Target, the chaperone NapD from Marinobacterium: MDERLHIASLIVYLRTRHLAGFRRWVTGFGNLEIAMESPEGKLVLVAELPSHGAINALLEQLQERPGVLNAVLVYHEELDASRCEEPLPQPATATDVVRIAGES

Starting design, a 78-residue minibinder with three helices: SELEERIRRLKEKSERTMARINDMSYSRLRKVLRSMRRELREIRRKLNGSESERELFAEAERLIRRIQIVFRTLRIFR

The predicted pose of the binder on its target:
Amino acid sequence: MDERLHIASLIVYLRTRHLAGFRRWVTGFGNLEIAMESPEGKLVLVAELPSHGAINALLEQLQERPGVLNAVLVYHEELDASRCEEPLPQPATATDVVRIAGES
Amino acid sequence: SELEERIRRLKEKSERTMARINDMSYSRLRKVLRSMRRELREIRRKLNGSESERELFAEAERLIRRIQIVFRTLRIFR
Repeated sequence: MDERLHIASLIVYLRTRHLAGFRRWVTGFGNLEIAMESPEGKLVLVAELPSHGAINALLEQLQERPGVLNAVLVYHEELDASRCEEPLPQPATATDVVRIAGES
Repeated sequence: SELEERIRRLKEKSERTMARINDMSYSRLRKVLRSMRRELREIRRKLNGSESERELFAEAERLIRRIQIVFRTLRIFR
């Protein structure tokens, strides 16, 4: 199981008559959700994916969906101990080696 | 444990926030997010515990990171 996650936000512009079908299609992913909708068909999607390549593949699939006018990546973050605000050498449960020395 | 209860409450708050995010004002969301990130940091400093605490913390952190990225996106969206 990969400990690293890529979290991305995307904006999708969609013709509103396709919204019901789009929502249904999104539920098929399990790792993709619609966080925001506007009445004009502007949507914010959030995805958790295993790689940068998976994000690119998602964008291609979105752009191919019926009624999608545009899909753009807005933000991309990688969740990783080395990239946290406090760069911890390991998760706190990893036998208390470095973390005890530095943070207790 | 007391720490586990704090993590559970934080996770529940995060879930409610995400469920309501479409209806929250920008300034309200900012304040809630700041509070959750502060609590997350404080809990992280105290994580010395069991595998269950670590797993629960990771779940809460994932949720809060998702809220954060939506929040940043709203600056462009709205």

The binder's third helix lay across the target's β-strands. It covered a largely nonpolar patch (Ile7, Ile11, Ala35, Met36, Val44, Val46, Val74 and Tyr75) that included Ser9 and was bordered by Glu33 and Glu48. All structures and binding effects here were computational predictions, with no experimental measurements behind them.

## Variant 1

M18Q, I21V, R45M and R54N altered all three helices. In helix 1, Met18 had grazed the target's Glu33, and Ile21 its Ala35 and Met36. Arg45 had brushed target Glu103, and Arg54 had no steady contact.

The calculation disfavored the set, so the starting design remained the running best. Gln18 and Val21 still made only glancing contact, while Met45 and Asn54 held nothing. The pose shifted, and binder Arg66 and Ile69 lost target Ile7 and Ala8, respectively, which may explain the cost.

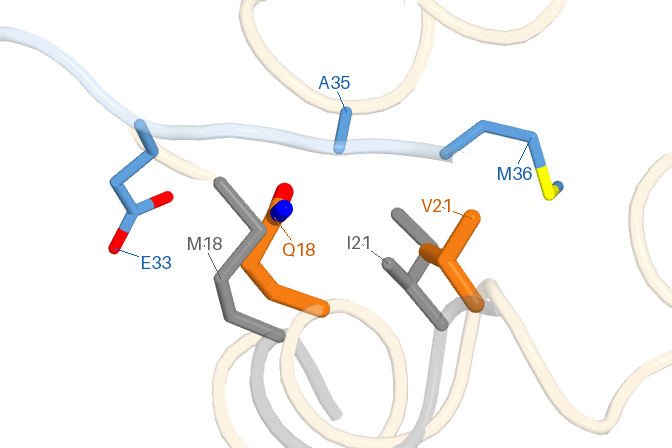
I21V and M18Q near target Glu33, Ala35 and Met36, with old side chains gray, new ones orange and target residues blue. Each close-up shows one of several predicted models, with close polar atoms joined by dashes; the text goes by what most predictions agree on, which may be fewer bonds.

## Variant 2

R66M and I76S both fell in helix 3. Arg66 had formed salt bridges with the target's Glu33 and Glu48 and rested on its Ile7 and Val46. Ile76 had lain against target Tyr75.

The pair was expected to hurt and was dropped. No reliable pose emerged. Methionine cannot pair with acids and serine offers an aromatic ring little surface, so either change could have contributed.

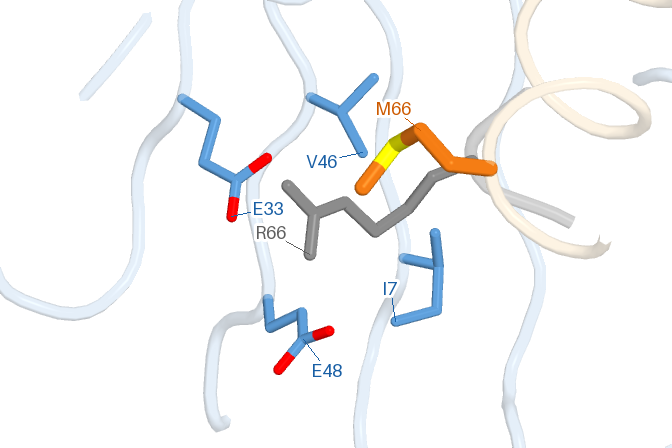
R66M with target Ile7, Glu33, Val46 and Glu48.

## Variant 3

Q68R and R75P replaced helix 3 residues that had no lasting contact with the target.

By the model, this variant was more likely to bind, and it became the running best. Arg68 formed a salt bridge with target Glu77, while Pro75 made no steady contact. In a shifted pose, binder Val70 traded target Ala35 for Met36, Ile76 reached Ile11, and Phe77 reached Glu37. The charge pair was a plausible contributor, though proline may also have helped by reshaping the helix end.

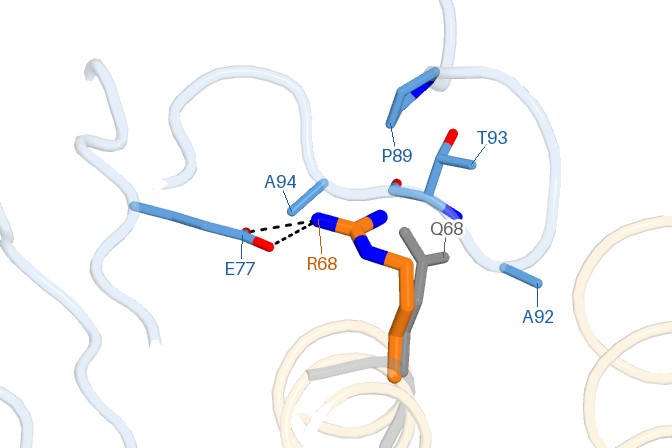
Q68R near target Glu77 and Pro89, with the old binder laid onto the new pose.

## Variant 4

Next came I21T, A58D and R68W. Ile21 had skimmed the target's Ala35 and Met36, Ala58 had no regular partner, and Arg68 had paired with target Glu77.

The calculation disfavored them, and none was kept. The pose moved, and Thr21 hydrogen-bonded to the backbone of target Ala35. Trp68 leaned on Glu77 without balancing its charge, a possible cost, although later variants tolerated a neutral residue here.

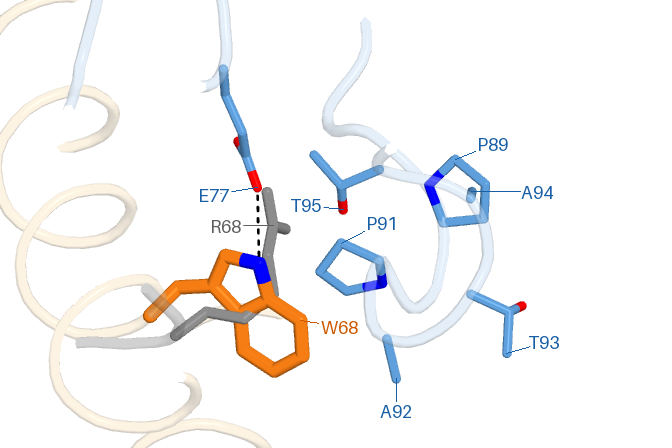
R68W beside target Glu77, Pro89 and Pro91.

## Variant 5

N22Q, R68K and F77W each enlarged or shortened a contact residue. Asn22 had touched the target's Met36 and hydrogen-bonded to its Glu37 backbone, and Arg68 had bridged to its Glu77. Phe77 had nestled among target Met36, Glu37, Lys42, Leu43 and Val44, with a backbone hydrogen bond to Lys42.

This combination was less likely to bind, by the model, and was set aside. Yet the old contacts persisted, with Lys68 adding target Glu86 and Trp77 adding Ser38. The larger ring may have driven the accompanying shift, in which binder Arg66 left target Ile7 and Val46.

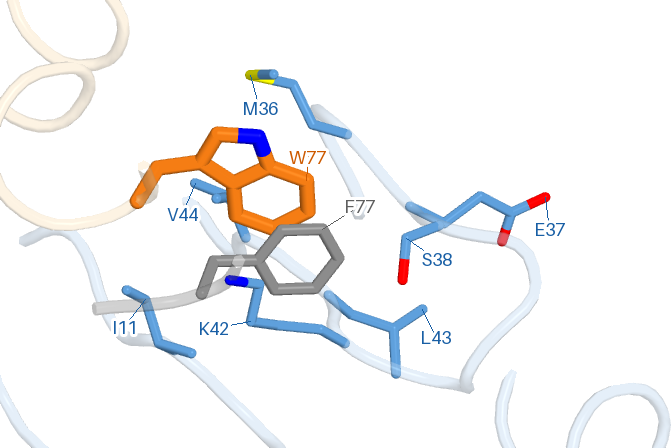
F77W among target Met36, Glu37, Ser38, Lys42 and Val44.

## Variant 6

L33I changed a helix 2 residue with no steady target contact. R66F replaced the arginine that lay on the target's Ile7 and Val46 and paired with its Glu33 and Glu48.

The calculation was about neutral, and the running best stood. Ile33 found no partner, while Phe66 settled on target Glu33, Ala35 and Val46 in an altered pose. Ring packing may have compensated for the lost salt bridges.

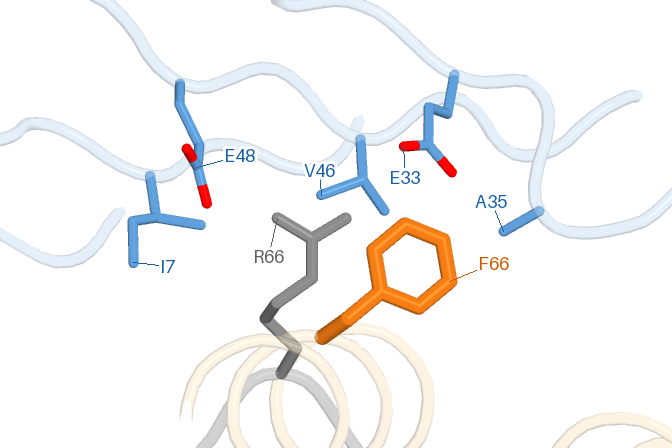
R66F with target Ile7, Glu33, Ala35, Val46 and Glu48.

## Variant 7

R44Y, R68V, I69Y and T73I came together. Arg44 had touched the target's Pro87, and Arg68 its Glu77. Ile69 had covered target Ile7, Ala8, Ser9, Val46 and Tyr75. Thr73 had hydrogen-bonded to target Ser9 amid Ile11, Val44 and Val74.

The set was expected to hurt badly and was discarded. The model could not place the binder with confidence. Tyrosine may have crowded the central patch, and isoleucine lacks the hydroxyl that served Ser9, but neither effect was isolated.

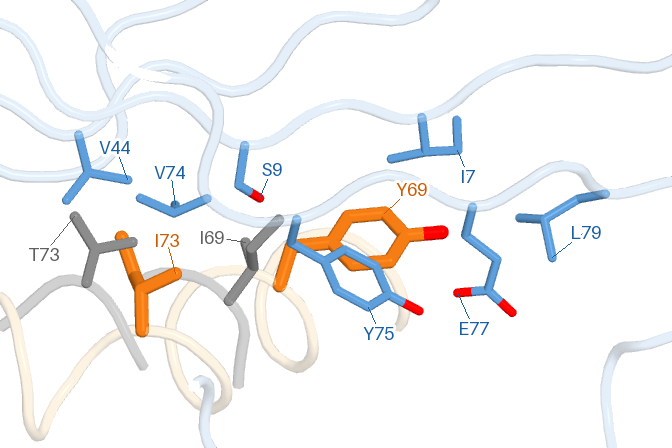
I69Y and T73I near target Ile7, Ser9, Val44, Val74 and Tyr75.

## Variant 8

R66K, F71Y and R72K were conservative changes in helix 3. Arg66 had joined the target's Glu33 and Glu48 over Ile7 and Val46, Phe71 had no stable contact, and Arg72 had rested on target Tyr75.

The calculation favored this variant, making it the running best. Lys66 kept both salt bridges, and Tyr71 had no steady partner. Lys72 stayed on Tyr75 and also paired with target Glu77, while binder Arg37 gained target Leu88. Lysine at 72 may have placed its charge better than arginine had.

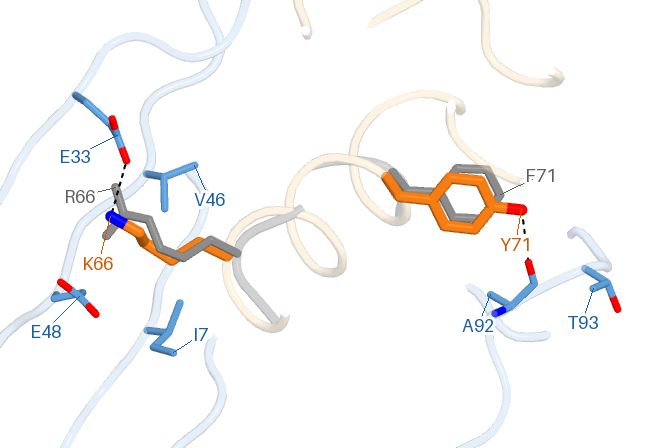
R66K and F71Y with target Glu33, Val46, Glu48, Ala92 and Thr93.

## Variant 9

N22Q, R65Y and R68Q followed. Asn22 had contacted the target's Met36 and Glu37 backbone, Arg65 its Ile7, and Arg68 its Glu77.

By the model, binding was about as likely as before, so nothing was carried forward. Gln22 added packing against Glu37. Tyr65 spread over target Ile7, Leu79, Arg83 and Cys84 and hydrogen-bonded to the Asp80 backbone, while Gln68 moved to target Leu88. These gains may have offset the lost bridge, or binder Lys72 may have sufficed for Glu77.

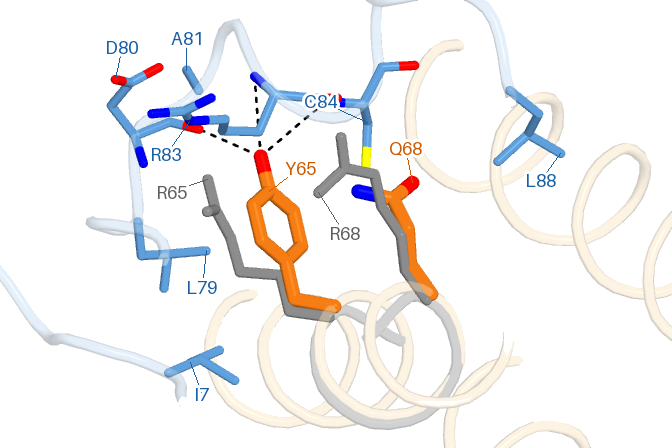
R65Y and R68Q near target Ile7, Leu79, Arg83, Cys84 and Leu88, with the old binder laid onto the new pose.

## Variant 10

The changes were R44Y, F57K and T73W. Arg44 now paired with the target's Glu85, Phe57 had no consistent contact, and Thr73 sat against target Ser9, Ile11, Val44 and Val74.

The calculation strongly disfavored the trio, which was not retained. No dependable pose remained. Tryptophan was probably too bulky for threonine's niche, though R44Y, shared with variant 7, could also have contributed.

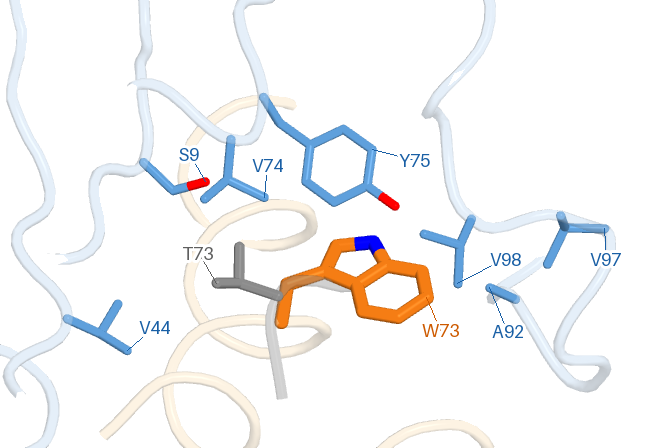
T73W near target Ser9, Val44, Val74 and Tyr75, with the variant laid onto the earlier design's pose.

## Variant 11

R37K replaced a helix 2 arginine lying on the target's Leu88, and R68I replaced the one bridging to its Glu77.

The pair was expected neither to help nor to hurt, leaving the running best unchanged. Both new residues touched Leu88, and Lys37 hydrogen-bonded to the backbone of target Cys84 and Glu86. Again, the charge at 68 seemed dispensable with Lys72 present.

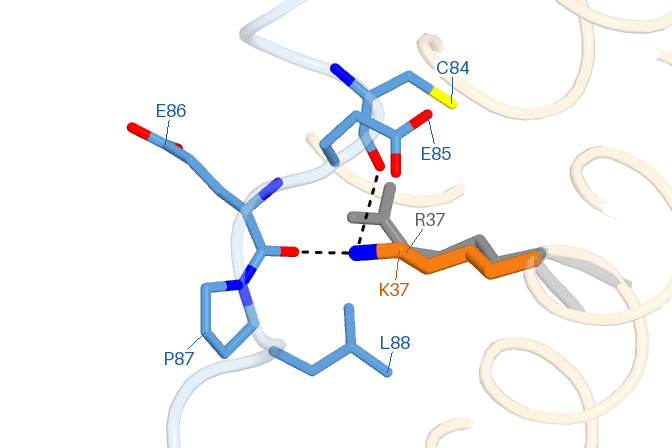
R37K along target Cys84 to Leu88, with the old binder laid onto the new pose.

## Variant 12

R30Q and R44P both lay in helix 2. Arg30 had no persistent contact, whereas Arg44 had a salt bridge with the target's Glu85.

The calculation showed no clear preference, and neither change was adopted. Neither new residue held the target, but binder Arg45 took over Glu85, perhaps cushioning the loss. Binder Lys66 gained target Ile7 and lost its bridge to Glu48.

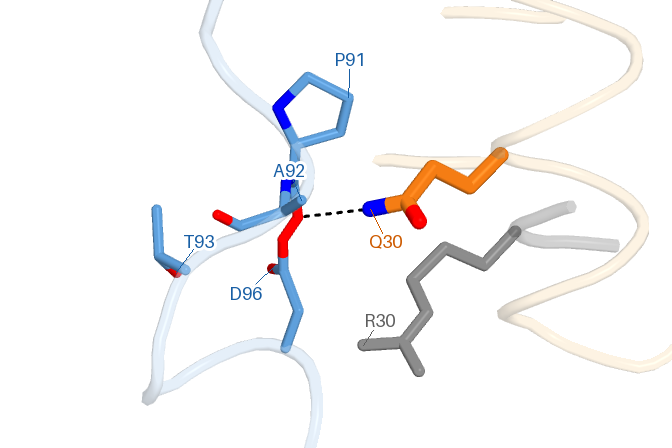
R30Q near target Pro91, Ala92, Thr93 and Asp96.

## Variant 13

V70Q and K72L returned to helix 3. Val70 had sat on the target's Ala35 and Met36, and Lys72 had engaged its Tyr75 and Glu77.

This variant was far less likely to bind, by the model, and was abandoned. Its placement was unreliable. A longer polar side chain probably suited the nonpolar patch poorly, and leucine could not pair with Glu77; their separate costs were unknown.

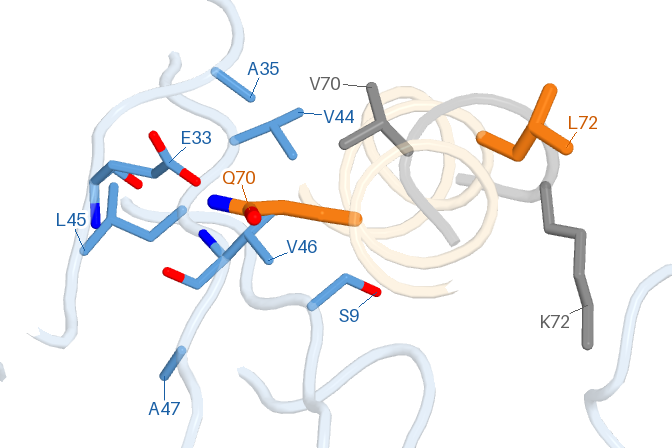
K72L and V70Q with target Ser9, Ala35, Val44 and Val46, the variant laid onto the earlier design's pose.

## Variant 14

R37L was combined with Y71D. Arg37 had leaned on the target's Leu88, while Tyr71 had no steady contact.

The changes were expected to hurt, and the running best stayed. Leu37 moved to target Pro89 and Pro91, and Asp71 found no partner. The contacts offered no clear explanation, though aspartate forms helices poorly and added negative charge near an acidic target surface.

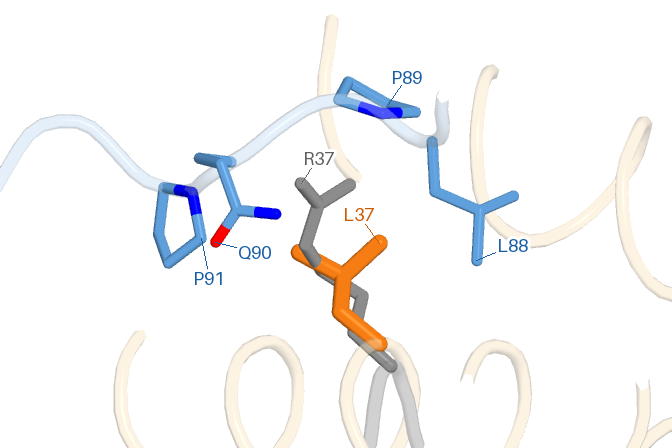
R37L beside target Leu88, Pro89, Gln90 and Pro91.

## Variant 15

R30K, T73K and R78I were tried together. Arg30 had no fixed partner, Thr73 had hydrogen-bonded to the target's Ser9, and the terminal Arg78 had just brushed target Met36.

The calculation weighed heavily against them, and they were dropped. There was no trustworthy pose. Lysine would put a long, charged side chain among target Ile11, Val44 and Val74, making it the likeliest cause.

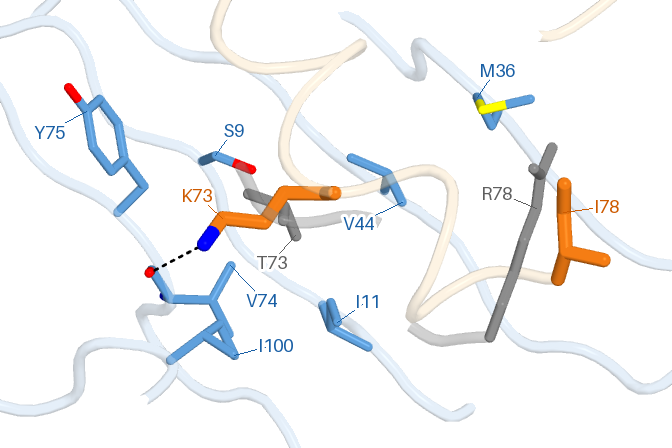
T73K and R78I with target Ser9, Ile11, Met36, Val44 and Val74.

## Variant 16

M18L, R41W and L47M lay outside the main contact helix. Met18 had lightly touched the target's Glu33; Arg41 and the loop residue Leu47 had no sustained contact.

By the model, binding became less likely, so the set was not kept. The pose shifted and none of the new residues engaged the target, leaving the decline unexplained.

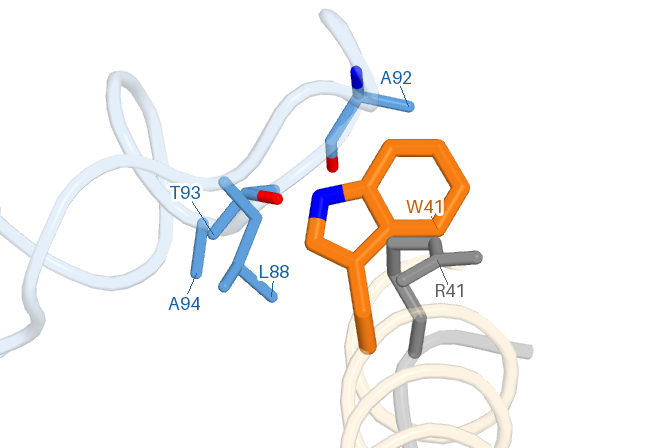
R41W near target Leu88, Ala92, Thr93 and Ala94.

## Variant 17

This variant combined N22Q, R37L, E61M and R65S. Asn22 had met the target's Met36 and Glu37, Arg37 its Leu88, and Arg65 its Ile7. Glu61 had no steady contact.

The set was expected to help and became the running best. Gln22 kept the backbone hydrogen bond and added packing on Glu37. Leu37 lay on target Cys84 and Leu88, and Met61 on Arg83 and Cys84, while Ser65 only grazed Ile7 and Leu79. Binder Arg41 and Arg44 gained target Cys84 and Ala81, respectively. Together the changes appeared to form a nonpolar seat for this short target helix. Gln22 and Leu37 had both appeared in unimproved variants, so context probably mattered.

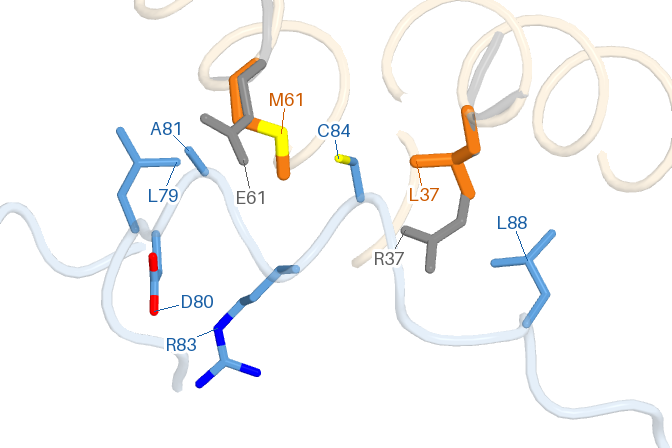
R37L and E61M around target Arg83, Cys84 and Leu88, with the old binder laid onto the new pose.

## The final design

Variant 17 was the overall best: SELEERIRRLKEKSERTMARIQDMSYSRLRKVLRSMLRELREIRRKLNGSESERELFAEAMRLISKIRIVYKTLPIFR

It carried N22Q, R37L, E61M, R65S, R66K, Q68R, F71Y, R72K and R75P. By the model, it was far more likely to bind than the starting design, and its interface was confidently predicted.

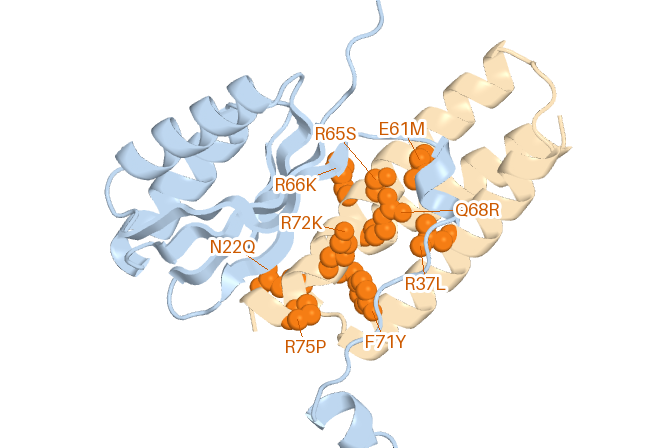
The final complex, with the target pale blue, the binder pale orange and side chains that differ from the start as orange spheres.

## What the predictions favored

The predictions favored a snug helix 3 on the target's strands. The binder's Ile69 and Val70 supplied compact nonpolar side chains, Thr73 a small hydroxyl-bearing one for target Ser9, and Phe77 a ring beside target Met36 and Val44.

Around that core, they favored positive charge facing target acids: Lys66 for Glu33 and Glu48, and Lys72 with Arg68 for Glu77. Phenylalanine was tolerated at 66, as were neutral residues at 68 once Lys72 was present. The best design also covered the target's Cys84 region with nonpolar Leu37 and Met61, and its Tyr71 reached target Leu88 and Pro89.

The changes to avoid were bulkier or charged replacements for Thr73, tyrosine at 69, and glutamine at 70 paired with leucine at 72. All appeared in strongly disfavored variants, though none was tested alone.